# Editing a minibinder against a putative integron gene cassette protein

The target was a putative integron gene cassette protein from an uncultured bacterium.

Target sequence: MLASDYRRFKAIHHLAVASGYETLQASLRALELSLPELMEVLHQIEWDNGDRLFTTENCILHFTEIGSQRLTTWRHAIQSLGIAL

Starting binder: SANVKLTPKEKARKKEYKKKFPKLSDKLARKIVLIGRRLVALLSKGEIEVVAFAAKILVAYLMGEEGFSEKEAEKIGALLLKKAIKDYKAAQ

Backbone model:
């Protein structure tokens, strides 16, 4: 169970970093991920949360209302730990 | 940051963490104490959900990146929360 919790943390961290960039391309460069790898991360987060959290349009990552609320909490928690975004 | 100075109370807490959890390095124990300072600030803003989630992330980090057992990581997280809540209440 906690091994899956660590995997979920890493996915959320990737999303939190990606949310700081204007485009998917910039996110991919910052994370050193391919597009399929990033999409897998995003889908895993939605699967784990049971809600639609984001959409992609014109190579821009958009967040739903629920996605934005959860992202705010996640970013604040990660920042409180001193983990770089 | 690595240059942030600990208060005397925080220095004593670092020593307590290292005594209770000998596997903690000085650097990691210092980091945990500084996290506690930030959690008190979040509690003061009413950000209880953020604090709870941060504790869960710390437990996962200790296990996944620092090699702690689940039991020991959870004890560290619980002690951190207990101290942060105590400090918050004392400041009210």

All structures and binding effects described here were predicted by computation, and none was measured.

## Binder helix 2 and the target's C-terminal end

The first mutant, R38H, raised a flag for a large predicted loss of affinity. In the starting design, which served as the reference, binder R38 lay against target S80 and hydrogen-bonded to its backbone. With histidine there, the binder could not be placed reliably on the target. The shorter, stiffer side chain may have fitted poorly, but there were no contacts from which to confirm a cause. The edit was dropped.

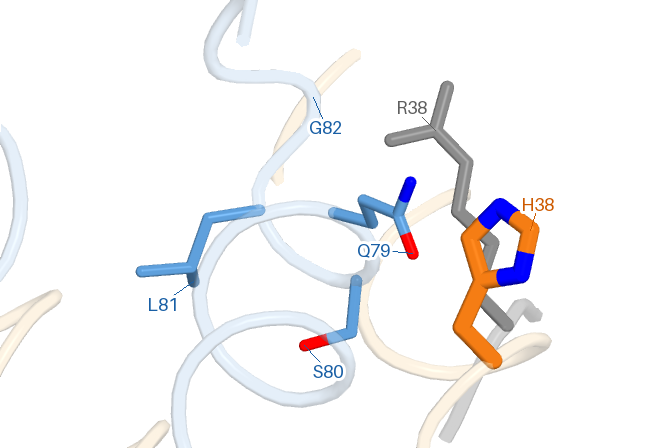
R38H beside target Q79, S80, L81 and G82, with the old side chain in gray, the new one in orange and target residues in blue. Here and below, any dashes link polar atoms that lie close in one sampled model; only those that persist from model to model count as bonds in the text.

The verdict on I32M was that it was predicted to bind better. Neither isoleucine nor methionine kept a lasting contact with the target from this position, but binder L58, on helix 3, now rested against target L81. The benefit may therefore have been indirect, through a shift in the binder's own packing. This mutant became the reference.

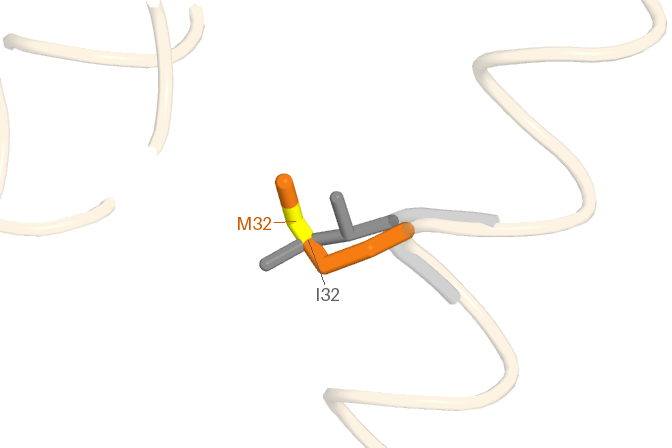
I32M, with no target residue near enough to be drawn.

Following K31F, the target was expected to be bound far more weakly than by the reference. Binder K31 had only grazed target L81, yet exchanging its flexible, charged side chain for an aromatic ring left no dependable model of the complex. So light a contact did not explain the loss. K31 was kept.

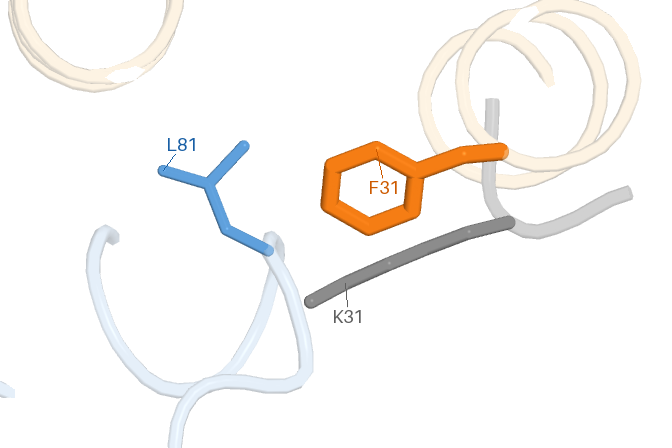
K31F beside target L81.

## Helix 3 and its helix 2 neighbors

Y61E was flagged for a predicted loss of affinity. Binder Y61 had just brushed target I83, whereas the glutamate lay against both I83 and F9. Binder V59 and A60 also met target M1, and binder E70 hydrogen-bonded to the M1 backbone, but binder L58 lost its contact with target L81. That loss, or the cost of holding a charge beside nonpolar side chains, may have outweighed the gains. The reference stood.

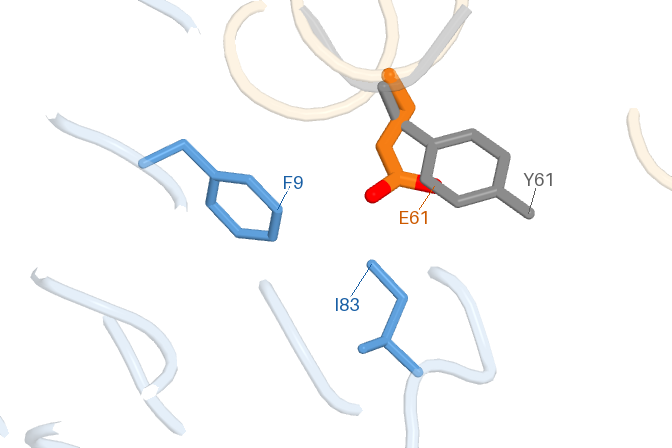
Y61E beside target F9 and I83.

As for I35E+V50L+G64E, it was predicted to bind far worse and was discarded. In the reference, binder I35 leaned on target L81, binder V50 sat against target T73, H76 and A77, and binder G64 skimmed target Y6. The mutant had no reliable bound arrangement. A charge next to leucine, crowding at position 50 and the loss of glycine's backbone freedom were all plausible causes that could not be told apart.

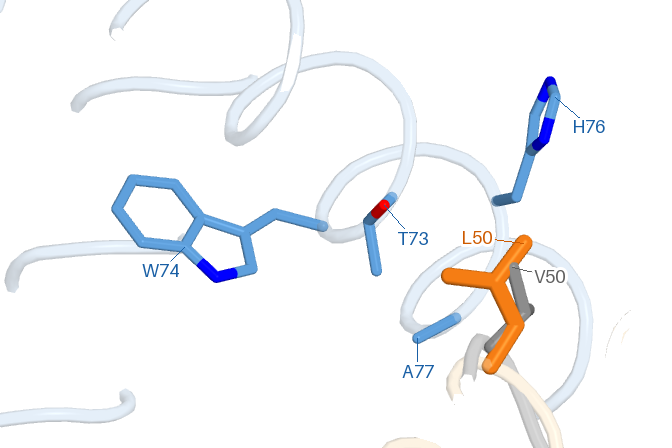
V50L, with the mutant laid onto the reference's pose, beside target T73, W74, H76 and A77.

After L39Y+A54V+G64S, modelled binding fell far below that of the reference, which was retained. Binder A54 had nestled against target A77 and L81, while binder L39 and G64 had only glanced off target S80 and Y6, respectively. No convincing complex emerged. Every edit added bulk, and a branched valine may have been too large for the alanine's space, although no edit was tested alone.

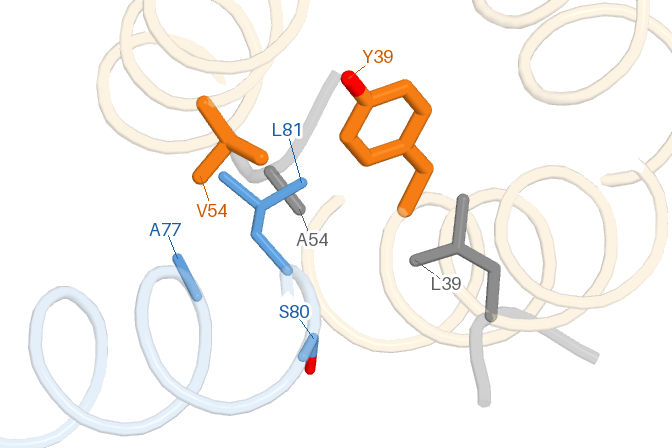
A54V and L39Y beside target A77, S80 and L81.

E65S drew a flag for a large drop in predicted affinity. Binder E65 had both hydrogen-bonded to target Y6 and lain against it, and with serine the binder's placement became uncertain. Serine can form hydrogen bonds too, but it probably lacked the reach or charge to engage this tyrosine. E65 stayed.

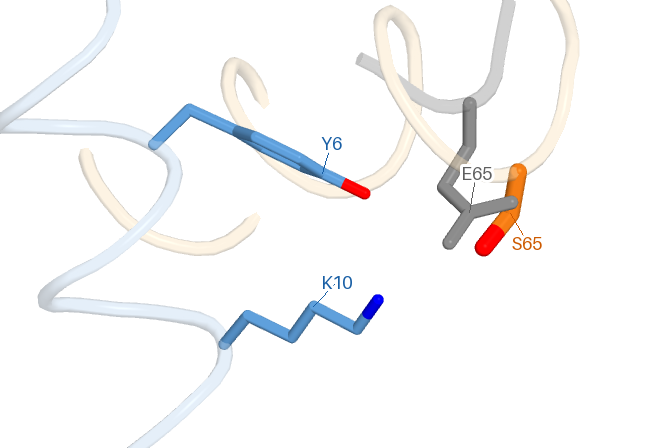
E65S beside target Y6 and K10.

The result for R38K+I57L+E65A was much weaker computed binding. Binder K38 still touched target S80 but made no backbone hydrogen bond, and binder A65 hardly reached target Y6. Binder L57 added target A77 and I78 to the isoleucine's contacts with F9 and L81, while binder A54 came away from L81. Losing the bond to Y6 was a likely contributor, given E65S, though the other edits could not be cleared. None was carried forward.

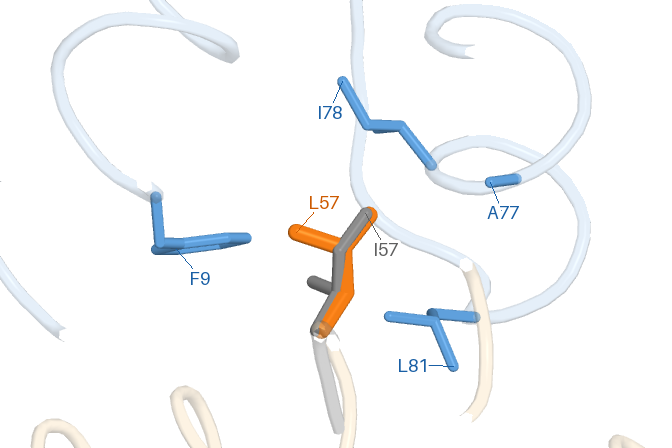
I57L among target F9, A77, I78 and L81.

## The surface around target R8, F9 and W74

Following L42V+V50A+F53A, the target was predicted to be bound about as well as by the reference, which stayed in place. Binder position 42 still only grazed target S80. Binder V50 had pressed on target T73, H76 and A77, and binder F53 on target I12, W74 and A77, but the alanines made only faint contact. Binder E49 left target T73, while binder E47 gained a hydrogen bond to target H76. Either that bond compensated, or the larger side chains had contributed little.

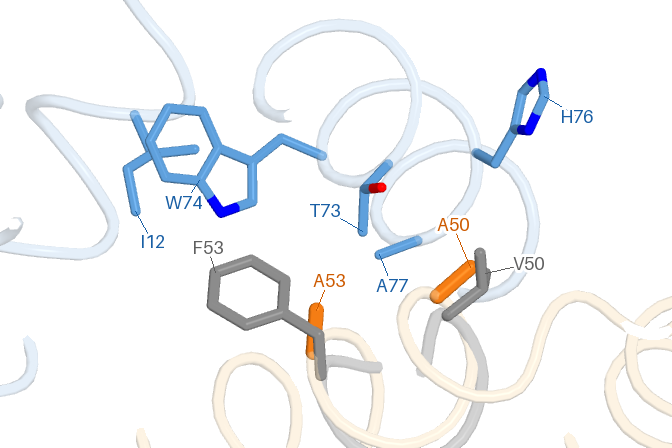
V50A and F53A beside target I12, T73, W74, H76 and A77.

F53E was flagged for a predicted gain in affinity. The glutamate gave up the phenylalanine's contact with target I12 but still lay along target W74 and A77, and it added a hydrogen bond to W74 and a salt bridge with target R8. Elsewhere, binder Y61 settled onto target I83, and binder K56 came near the like-charged R8. A carboxylate seemed to suit this spot because both arginine and the tryptophan ring nitrogen offer polar partners that a phenyl ring cannot match in the same way. This mutant became the reference.

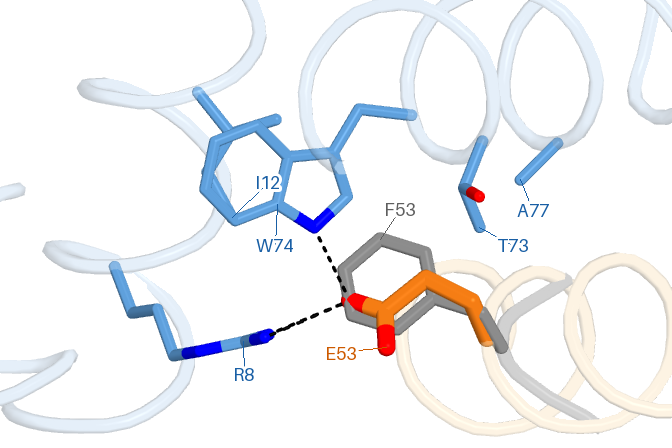
F53E among target R8, I12, T73, W74 and A77.

The verdict on K31L+L39I+A60K was far poorer predicted binding, and it was set aside. The original residues had made only light contacts: binder K31 with target L81 and G82, binder L39 with target S80, and binder A60 with target D5, Y6 and F9. The mutant gave no trustworthy complex. A long lysine may not have fitted at position 60, and a nonpolar residue at 31 echoed K31F, but neither cause was isolated.

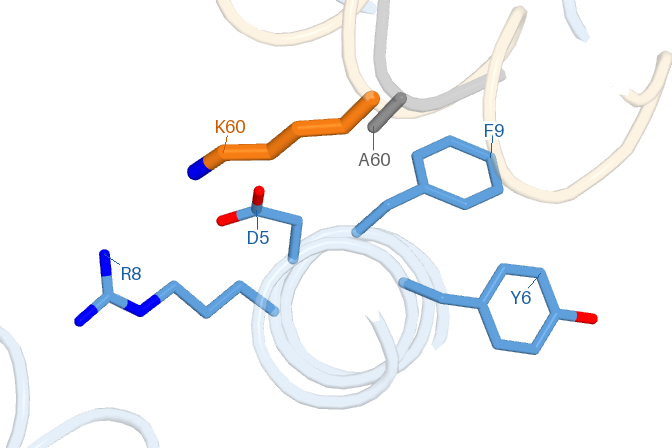
A60K beside target D5, Y6, R8 and F9.

With L39I+K56R+I57F, the target was expected to be bound better than by the reference. Binder I39 still just skimmed target S80, and binder R56 kept a positive charge near target R8. The main difference in contacts lay at position 57, where isoleucine had met target F9 and L81 and phenylalanine now spanned target F9, I12, W74, A77 and I78. Binder E53 and A54 lost their packing against target A77 and L81, respectively. Fuller coverage of this nonpolar patch was a plausible reason for the gain, though the credit belonged to the edits as a group. All three entered the reference.

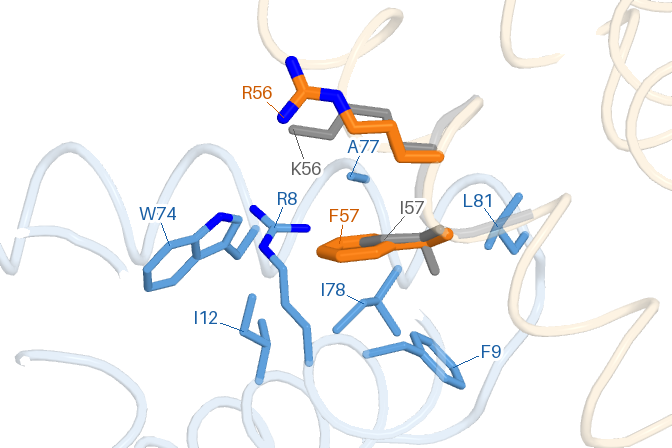
I57F and K56R among target R8, F9, I12, W74, A77, I78 and L81.

F57Y raised a flag for lower predicted affinity. The tyrosine kept the contacts with target F9, I12, A77 and I78 but not W74, and binder E53 lost its salt bridge with target R8. The added hydroxyl may have been awkward in these nonpolar surroundings, shifting the ring and its neighbors. F57 was retained.

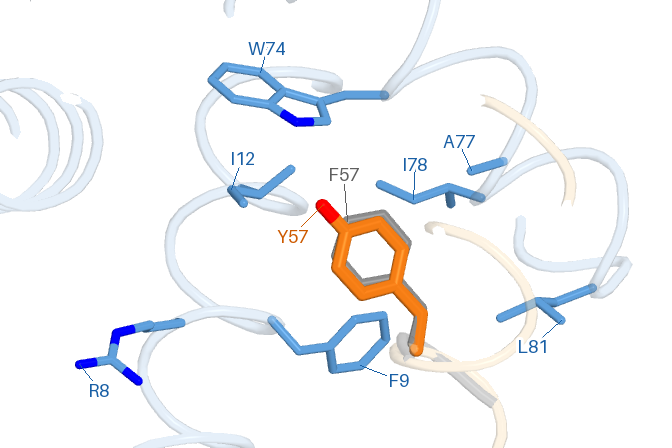
F57Y among target R8, F9, I12, W74, A77, I78 and L81.

## The edges near target L2, S80 and L81

As for L58F, it was modelled to bind about the same. Leucine and phenylalanine both rested on target L81, and the larger ring found no new partner, which suggested that leucine already supplied enough nonpolar surface. The reference kept L58.

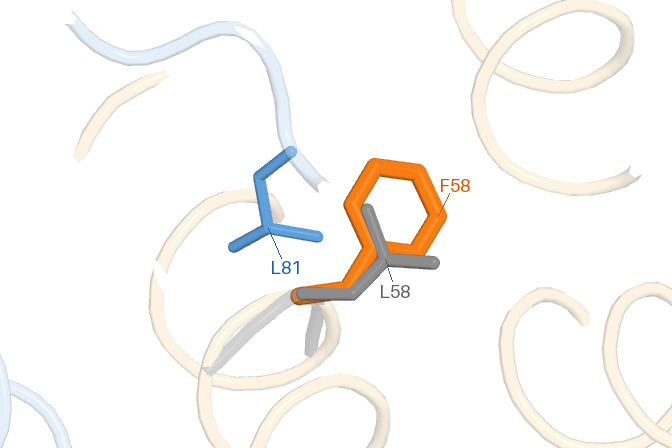
L58F beside target L81.

After E70A, expected binding was roughly level with the reference. Binder E70, on helix 4, had no persistent target contact, and the alanine only brushed target L2. Binder R56 now leaned on target R8, with no evident benefit. The position appeared peripheral, and the edit was not adopted.

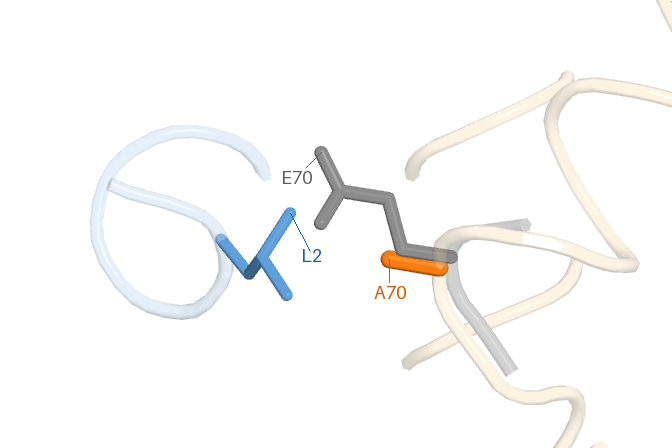
Binder E70A beside target L2.

R38I was flagged as making little difference to predicted affinity, and the reference kept R38. The isoleucine stayed against target S80 without the arginine's backbone hydrogen bond, while binder L42 gained contact with target H76 and binder R56 with target R8. That hydrogen bond thus seemed dispensable, at least when other packing was gained, so its loss alone was an unlikely explanation for R38H.

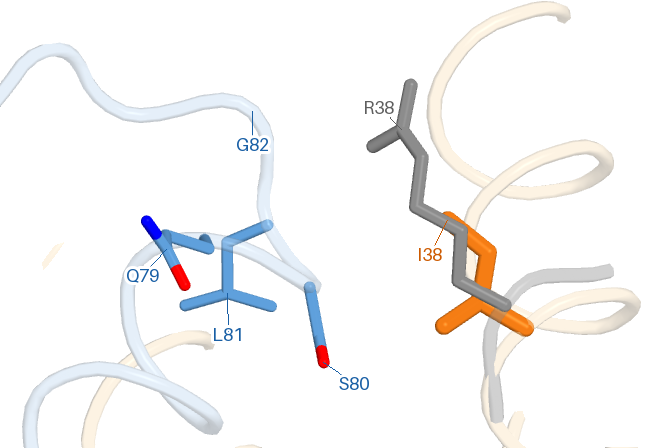
R38I beside target Q79, S80, L81 and G82.

## The whole interface

The best design carried I32M+L39I+F53E+K56R+I57F. It was predicted to bind far better than the starting design, with a confidently modelled interface.

Final binder: SANVKLTPKEKARKKEYKKKFPKLSDKLARKMVLIGRRIVALLSKGEIEVVAEAARFLVAYLMGEEGFSEKEAEKIGALLLKKAIKDYKAAQ

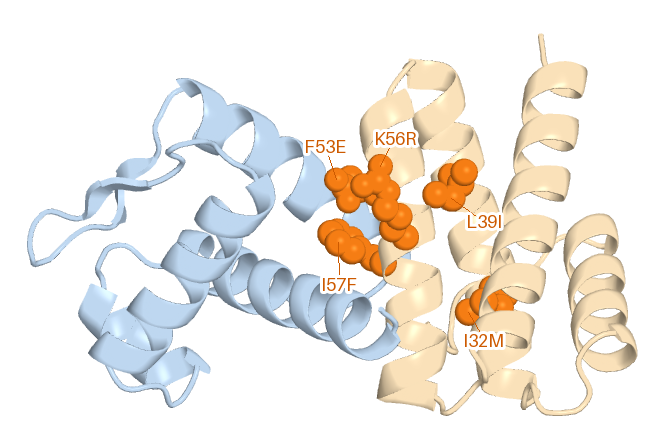
The final complex, with the target in pale blue, the binder in pale orange and side chains that differ from the start as orange spheres.

The predictions favored an interface carried mainly by binder helix 3. At its center were a glutamate at 53, paired with target R8 and W74, and a phenylalanine at 57, covering target F9, I12, W74, A77 and I78. They also favored keeping binder E65, which hydrogen-bonded to target Y6 and, in the final design, formed a salt bridge with target K10.

Around these, the favored design supplied mostly nonpolar contacts: binder I35 and L58 on target L81, binder V50 and the small A54 on target A77, binder A60 on target F9, binder Y61 on target I83, and binder M63 on target L2. Methionine was preferred at binder position 32 despite having no steady target contact, and either arginine or isoleucine served at 38 against target S80.

The predictions argued against histidine at binder position 38, phenylalanine at 31, tyrosine at 57, glutamate at 61 and a short side chain at 65. A charge at 35 and larger residues at 54, 60 or 64 were also suspect, though these were seen only in combined edits.